Engineer: The target is a DUF2147 domain-containing protein: MKKYLFLCLLAAHPVQSFASDQLNGTVWKTIDDETNQPRALVRFNEDKNGALSATIEKILVPSEANKCTKCEGAYQNKSLVGLTIVKNLKSSGENKYTNGSILDPKTGKTYSFNAALSPDGKKLSGRGYIGISALGRSQTWYKVK

The starting design is a 63-residue minibinder: SDELYKYIDYLFKSEEDKRIFKKYMRKQLKKLGYDEDDVLKYFKKHPKIVFEALEMYKNSSFQ

The two are predicted to dock like this:
């Protein structure tokens, strides 16, 4: 007497959970490291590959730098509002972000960019640099929303 | 070690640039805890980057 056991092979494919990065959709107040004054509001956006970008949504300095006169390509002489200044920033574990670039609208120059999010998520310590991170400048951005 | 700062004096011609960059580097190394010997090795390999870093420091105000 043969018993046929119904073998249910559940092919459990690992479910990859796409958790949005905690920067995605957040808005940050940028600080001029010379005057220590707010300059812009920027919004982070995460693409389908997990790369983060930050785009200027508002200029907080009343009169000056309305256009990127020294930018190249599509941004040349365009309004600073809508300008993506951070590109390709990647989470690299525990509130750290690496591999990014940052555009300085004042000079039109692009630098390597890393950042660290404070434990409470309210401060973003960004460092723009050339070559090694020792050759850089830092700013702290403050979460708005 | 003063070897890094001697190398900065070798790289730059302007006394003002030497002063600015040494002050800048003392601040960066204190802030980041970089090993000065590792920084010196990098500078010797990439002297053009050192000149670009001074220009960035003097002119940049990244947003």
């Amino acid at each position: 007497m043969k018993k046929y056991l119904f073998l249910c092979l559940l092919a459990a494919h690992p479910v990859q959970s796409f958790a949005s990065d905690q920067l995605n959709g957040t808005v940050w107040k940028t600080i001029d490291d010379e005057t220590n004054q707010p300059r812009a509001l920027v919004r982070f956006n995460e693409d389908k590959n997990g790369a983060l970008s930050a785009t200027i949504e508002k200029i907080l300095v009343p009169s000056e730098a309305n256009k990127c006169t020294k930018c190249e390509g599509a941004y040349q002489n365009k309004s600073l509002v809508g300008l993506t200044i951070v590109k390709n920033l990647k989470s690299s574990g525990e509130n750290k972000y690496t591999n990014g670039s940052i555009l300085d609208p004042k000079t039109g120059k692009t630098y390597s960019f890393n950042a660290a999010l404070s434990p409470d998520g309210k401060k973003l310590s960004g460092r723009g640099y050339i070559g090694i991170s020792a050759l850089g400048r830092s700013q702290t951005w403050y979460k708005v929303k | 070690s003063d070897e890094l700062y001697k190398y900065i004096d070798y790289l730059f011609k302007s006394e003002e640039d030497k002063r600015i960059f040494k002050k800048y580097m003392r601040k960066q190394l204190k802030k980041l805890g970089y090993d000065e010997d590792d920084v010196l090795k990098y500078f010797k390999k990439h002297p053009k980057i050192v000149f670009e870093a001074l220009e960035m420091y003097k002119n940049s105000s990244f947003q």

How does it sit?

Analyst: Every structure and every effect on binding here is a computational prediction, not a measurement. The binder's second, third and fourth helices gather around the target loop from Ile130 to Leu135, with binder Tyr24, Met25, Phe43 and Ala53 against Leu135. Binder Met56 lies on target Tyr111 and Gly136. In the binder's tail, Phe62 rests on target strands around Ile102 and Arg137, and Gln63 reaches target Arg39.

Engineer: What happens with binder Gln63 to Lys?

Analyst: It is computed to be unfavorable. Glutamine hydrogen-bonds to target Arg39 and rests against Ile85 and Pro105, whereas the lysine variant cannot be placed reliably. A positive charge beside that arginine may be repelled.

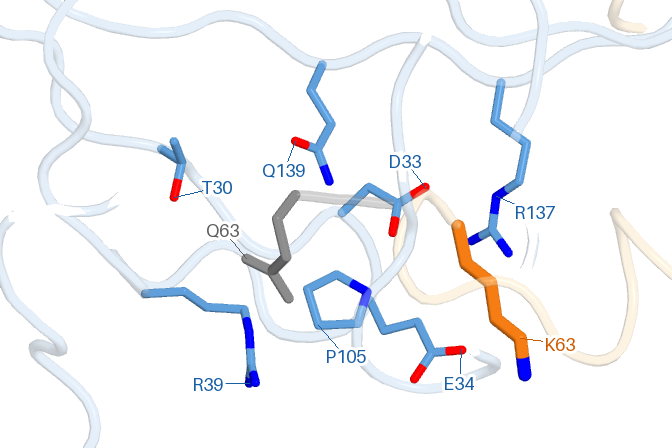
Gln63 to Lys is overlaid on the earlier pose near target Arg39 and Pro105, with the old side chain gray, the new one orange and target residues blue. In every panel, a dashed line is a polar contact in that particular model; the description keeps to bonds found in a majority of the models.

Engineer: And Phe21 to Gln, in the binder's second helix?

Analyst: That comes out far behind in the prediction. Phenylalanine only grazes target Leu135, yet with glutamine the binding arrangement becomes uncertain. So slight a contact does not explain the loss; perhaps the ring supports the binder's own fold.

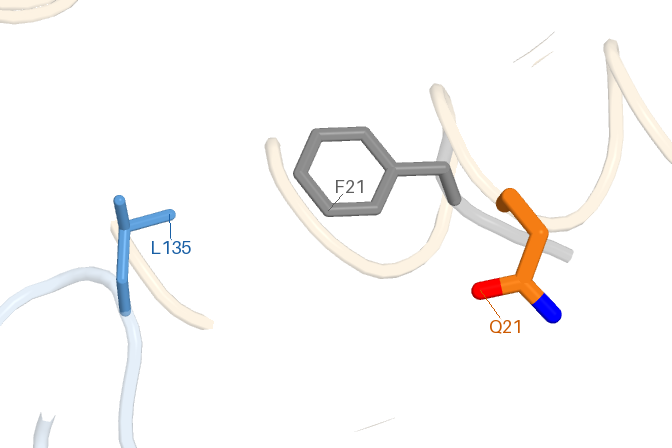
Phe21 to Gln is overlaid on the earlier pose beside target Leu135.

Engineer: What about Tyr57 to Trp, in the fourth helix?

Analyst: It is computed to be favorable and gives the new working design. Tryptophan keeps tyrosine's packing and backbone hydrogen bond with target Arg137, and adds contact with Leu135 and a hydrogen bond to the Gly136 backbone. Binder Tyr24 loses its bond to that backbone, while binder Met25, Leu32 and Ile49 gain contacts along the target loop. The larger indole ring plausibly suits this spot by offering both a nonpolar face and an NH donor.

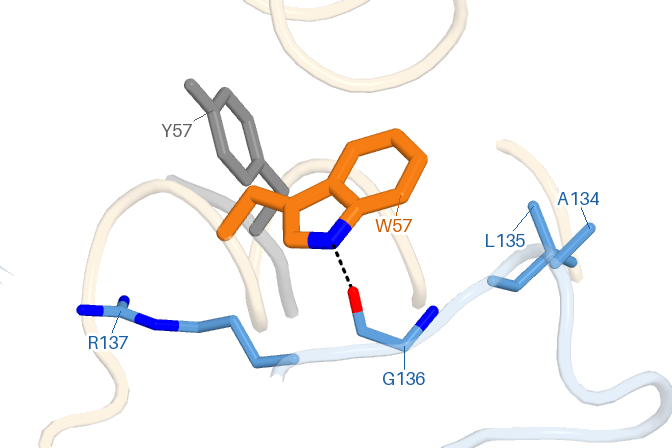
Tyr57 to Trp is shown with target Leu135, Gly136 and Arg137.

Engineer: How does binder Leu32 to Met fare?

Analyst: It comes out behind the working design in the prediction. Leucine lies against target Ser133, while methionine meets Arg127 instead. Binder Met25 also loses target Ala134, although binder Tyr34 and Glu52 gain contacts. A flexible, unbranched side chain may brace this edge of the loop less well.

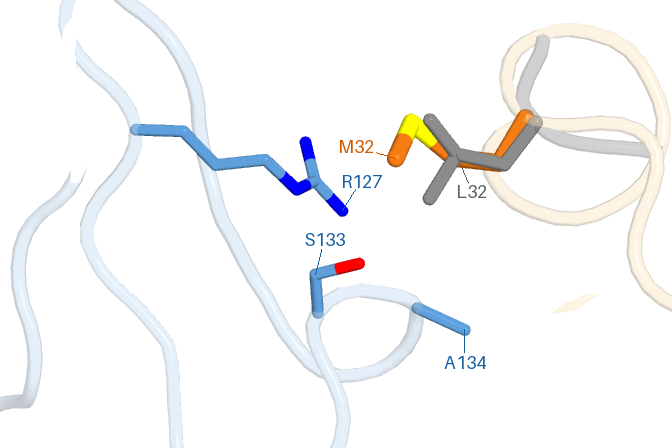
Leu32 to Met is shown with target Arg127, Ser133 and Ala134.

Engineer: And Ser1 to Gly, at the binder's N-terminus?

Analyst: The prediction is essentially unchanged. Neither residue keeps a lasting contact with the target, and serine stays.

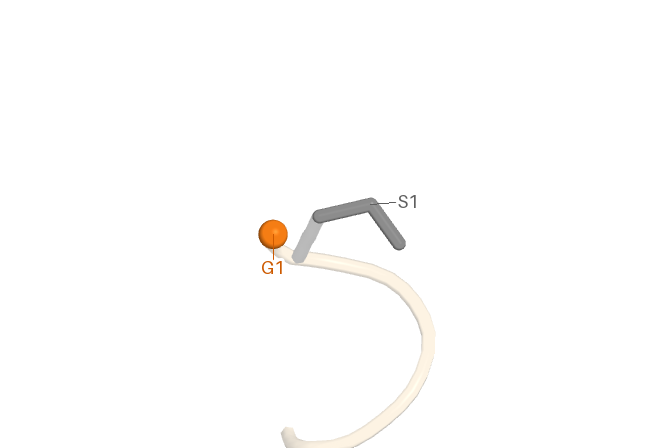
Ser1 to Gly is shown with the old binder overlaid on the new pose and no target residue close enough to draw.

Engineer: What does Phe62 to Ile do in the binder's tail?

Analyst: It is computed to be strongly unfavorable. In the working design, phenylalanine lies against target Ile102 and Arg137 and makes a backbone hydrogen bond to Gln139. Isoleucine holds none of these. Its shorter, beta-branched shape probably cannot cover the surface that a flat ring spans.

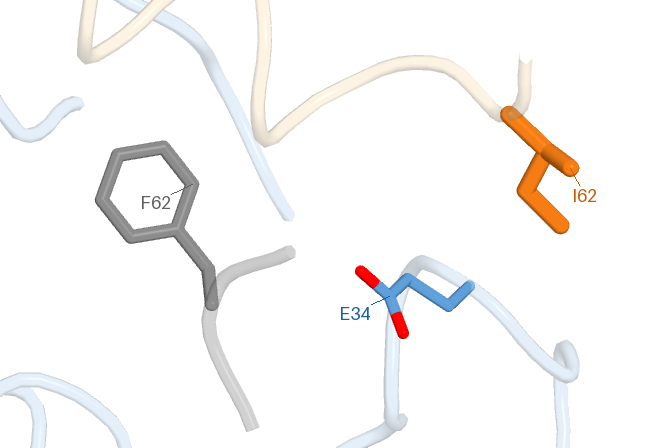
Phe62 to Ile is shown near target Glu34, with the old binder overlaid on the new pose.

Engineer: What about binder Ala53 to Leu?

Analyst: This round comes out far behind in the prediction. Alanine sits directly against target Leu135, and with leucine no dependable complex emerges. The likely reason is crowding: a methyl group fits, but a bulkier side chain would push the helix away from the loop.

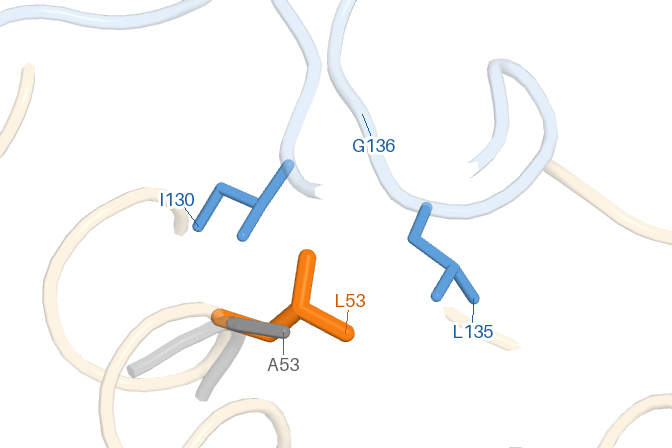
Ala53 to Leu is shown with target Ile130, Leu135 and Gly136.

Engineer: And binder Phe62 to Leu?

Analyst: It is computed to be unfavorable, so phenylalanine stays. The ring's packing on target Ile102 and Arg137 and the backbone bond to Gln139 give way to glancing contacts with those residues and Asp33. Leucine costs less than isoleucine, but together they suggest that hydrophobicity alone is not enough here.

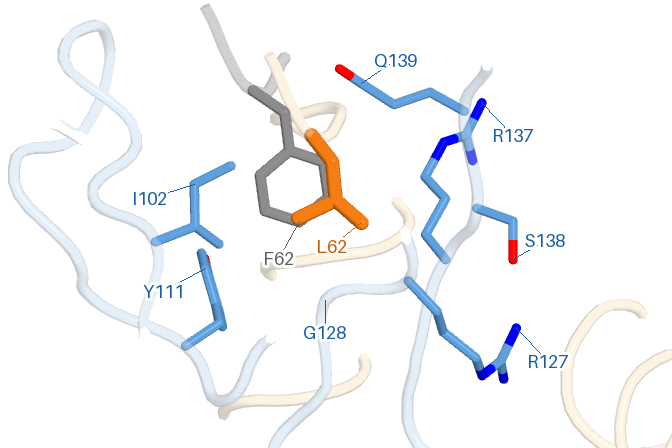
Phe62 to Leu is shown with target Ile102, Tyr111, Arg137 and Gln139.

Engineer: How about binder Gln63 to Asn?

Analyst: It comes out level in the prediction and is not kept. In this working design glutamine has no persistent partner, and asparagine only brushes the target around Arg39, Ile85 and Pro105. Binder Trp57 also stops packing against target Arg137. Neither amide seems to anchor the tail firmly.

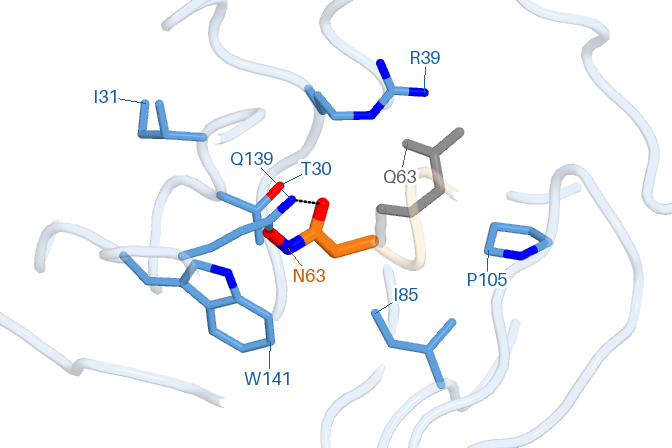
Gln63 to Asn is shown with target Arg39, Ile85 and Pro105.

Engineer: What follows from binder Met56 to Ala?

Analyst: The substitution is computed to be highly unfavorable. Methionine stretches across target Tyr111, Ile130 and Gly136, while the alanine variant has no trustworthy placement. Trimming the side chain probably leaves a gap in the middle of the interface.

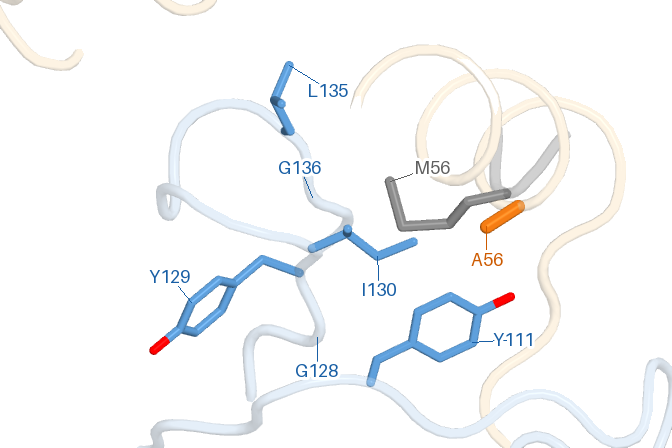
Met56 to Ala is shown with target Tyr111, Ile130 and Gly136.

Engineer: What about binder Tyr42 to Phe, Glu52 to Asp and Asn59 to Asp together?

Analyst: The set comes out behind in the prediction. Phe42 keeps target Ile132 and adds Gly131, and position 52 skims target Ile130 either way. Asn59 lightly touches target Lys106 and Thr107, whereas Asp59 gains a backbone hydrogen bond to target Arg137 but sits near the negative Asp104. Binder Leu32 and Ile49 also lose loop contacts. Charge repulsion is a plausible cause, though no substitution is isolated.

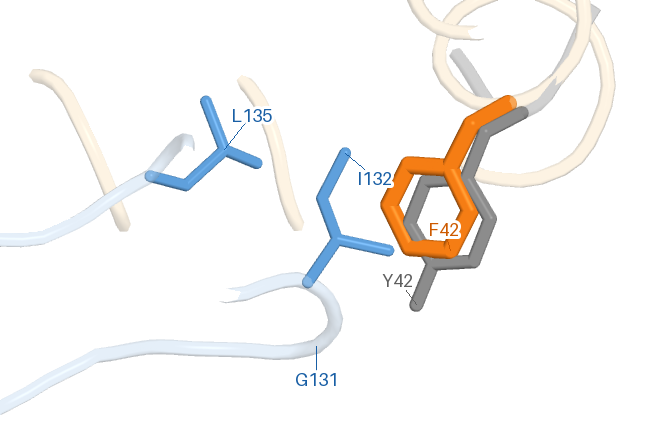
Tyr42 to Phe is shown with target Gly131, Ile132 and Leu135.

Engineer: And binder Leu32 to Ile?

Analyst: It comes out ahead in the prediction and joins Trp57 in the working design. Where leucine meets only target Ser133, isoleucine also meets Arg127 and Ala134. Binder Tyr34 and Tyr42 gain loop contacts and Ser61 gains a hydrogen bond to target Asp104, though binder Gln28 loses target Ala134. Given the methionine result, branching close to the backbone may be what fits.

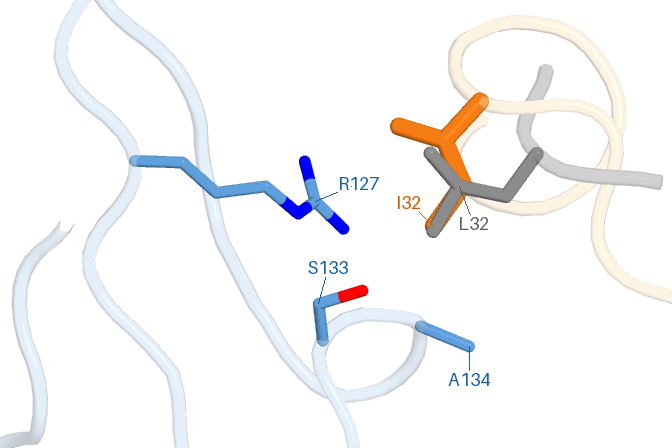
Leu32 to Ile is shown with target Arg127, Ser133 and Ala134.

Engineer: How do binder Lys31 to Glu, Lys58 to Met and Gln63 to Phe fare together?

Analyst: They are computed to be favorable, and all three enter the working design. Position 63 trades glutamine's hydrogen bond to target Arg39 for a nonpolar target patch of Ala40, Ile56, Ile59, Ile85 and Pro105, a natural match for a phenyl ring. Glu31, like the lysine, only grazes target Arg127 and Ser138, though its charge may suit the arginine better. Position 58 has no steady partner either way. Phe63 offers the clearest structural explanation, but the credit belongs to the group.

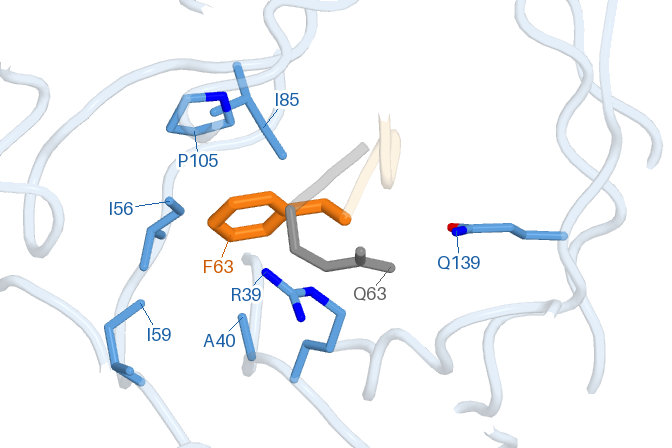
Gln63 to Phe is shown with target Ala40, Ile56, Ile59, Ile85 and Pro105.

Engineer: What does binder Ser60 to Gly do?

Analyst: It is computed to be about neutral, and serine remains. Both residues bond to target Arg137 through the backbone, which needs no side chain. Nearby, binder Met56 and Phe62 gain backbone hydrogen bonds while Trp57 loses its own.

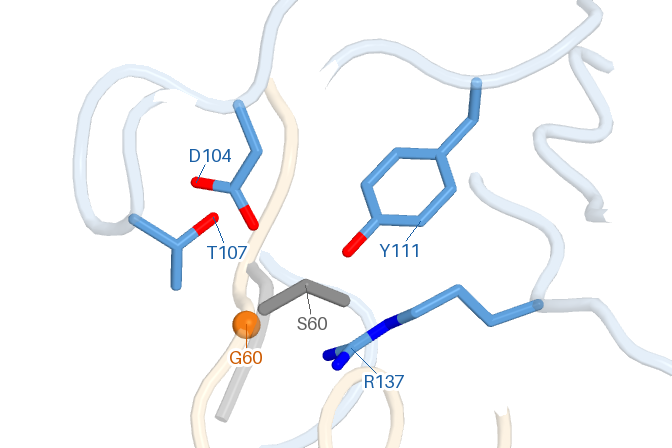
Ser60 to Gly is shown with target Asp104, Thr107, Tyr111 and Arg137.

Engineer: And binder Tyr34 to Leu, Met56 to Asp and Ser61 to Glu in one round?

Analyst: In the prediction, that combination comes out behind. Leu34 keeps target Ala134 but loses Ile132. Asp56 forms a salt bridge with target Lys109 and a hydrogen bond to Tyr111, but gives up methionine's contact with Gly136. Glu61 swaps hydrogen bonds to target Asp104 and Gln139 for salt bridges with Arg39 and Lys106. Among other shifts, binder Met25 leaves target Ala134 and Leu135. The new charge pairs may not repay the lost packing and the cost of shedding water, but the three effects cannot be separated.

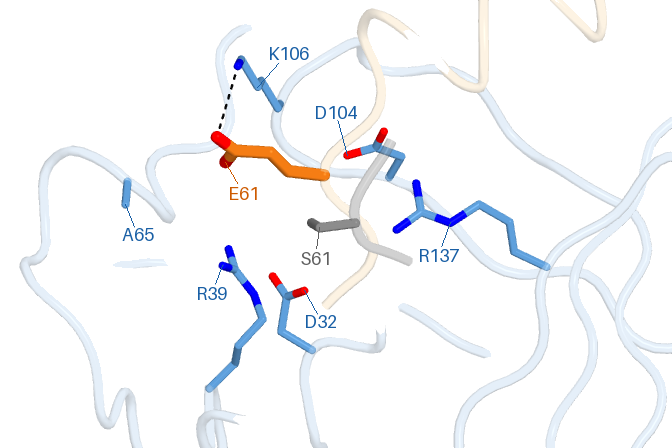
Ser61 to Glu is shown with target Arg39, Asp104 and Lys106.

Engineer: What about Lys6 to Glu, in the binder's first helix?

Analyst: It makes no appreciable difference to the prediction and is not adopted. Neither side chain engages the target, which probably explains why reversing the charge matters so little.

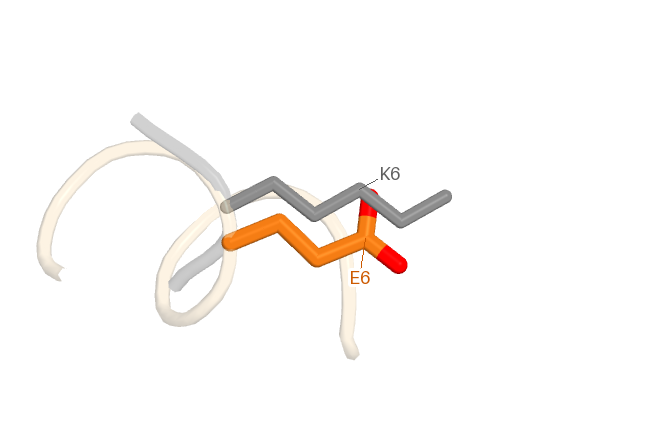
Lys6 to Glu is shown with no target residue near enough to draw.

Engineer: Which design is best overall?

Analyst: The one carrying Lys31 to Glu, Leu32 to Ile, Tyr57 to Trp, Lys58 to Met and Gln63 to Phe. It comes out far ahead of the start in the prediction, with a confidently modelled interface.

Its sequence is: SDELYKYIDYLFKSEEDKRIFKKYMRKQLKEIGYDEDDVLKYFKKHPKIVFEALEMWMNSSFF

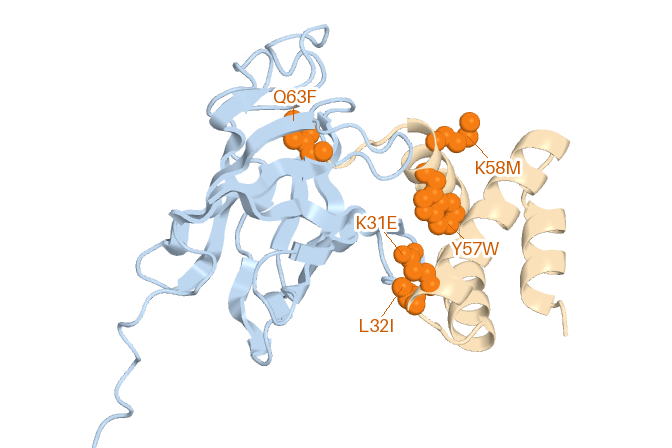
The whole final complex is shown with the target pale blue, the binder pale orange and side chains that differ from the start as orange spheres.

Engineer: So what does this target want from a binder?

Analyst: The predictions favor a closely fitted nonpolar cradle around the target loop from Ile130 to Leu135. On the binder, that means beta-branched isoleucine at 32, small alanine at 53, long methionine at 56 and tryptophan at 57, which both packs and hydrogen-bonds. In the tail they favor an aromatic ring at 62 and, judging from a combined round, another at 63 for the patch around target Ile85. Binder Phe21 is best retained despite its slight contact, while positions 1, 6 and 60 tolerate the substitutions tried.

They disfavor bulk at binder position 53, truncation at 56, methionine at 32, leucine or isoleucine at 62 and lysine at 63. More tentatively, they argue against placing an acid beside target Asp104 or trading nonpolar packing for salt bridges.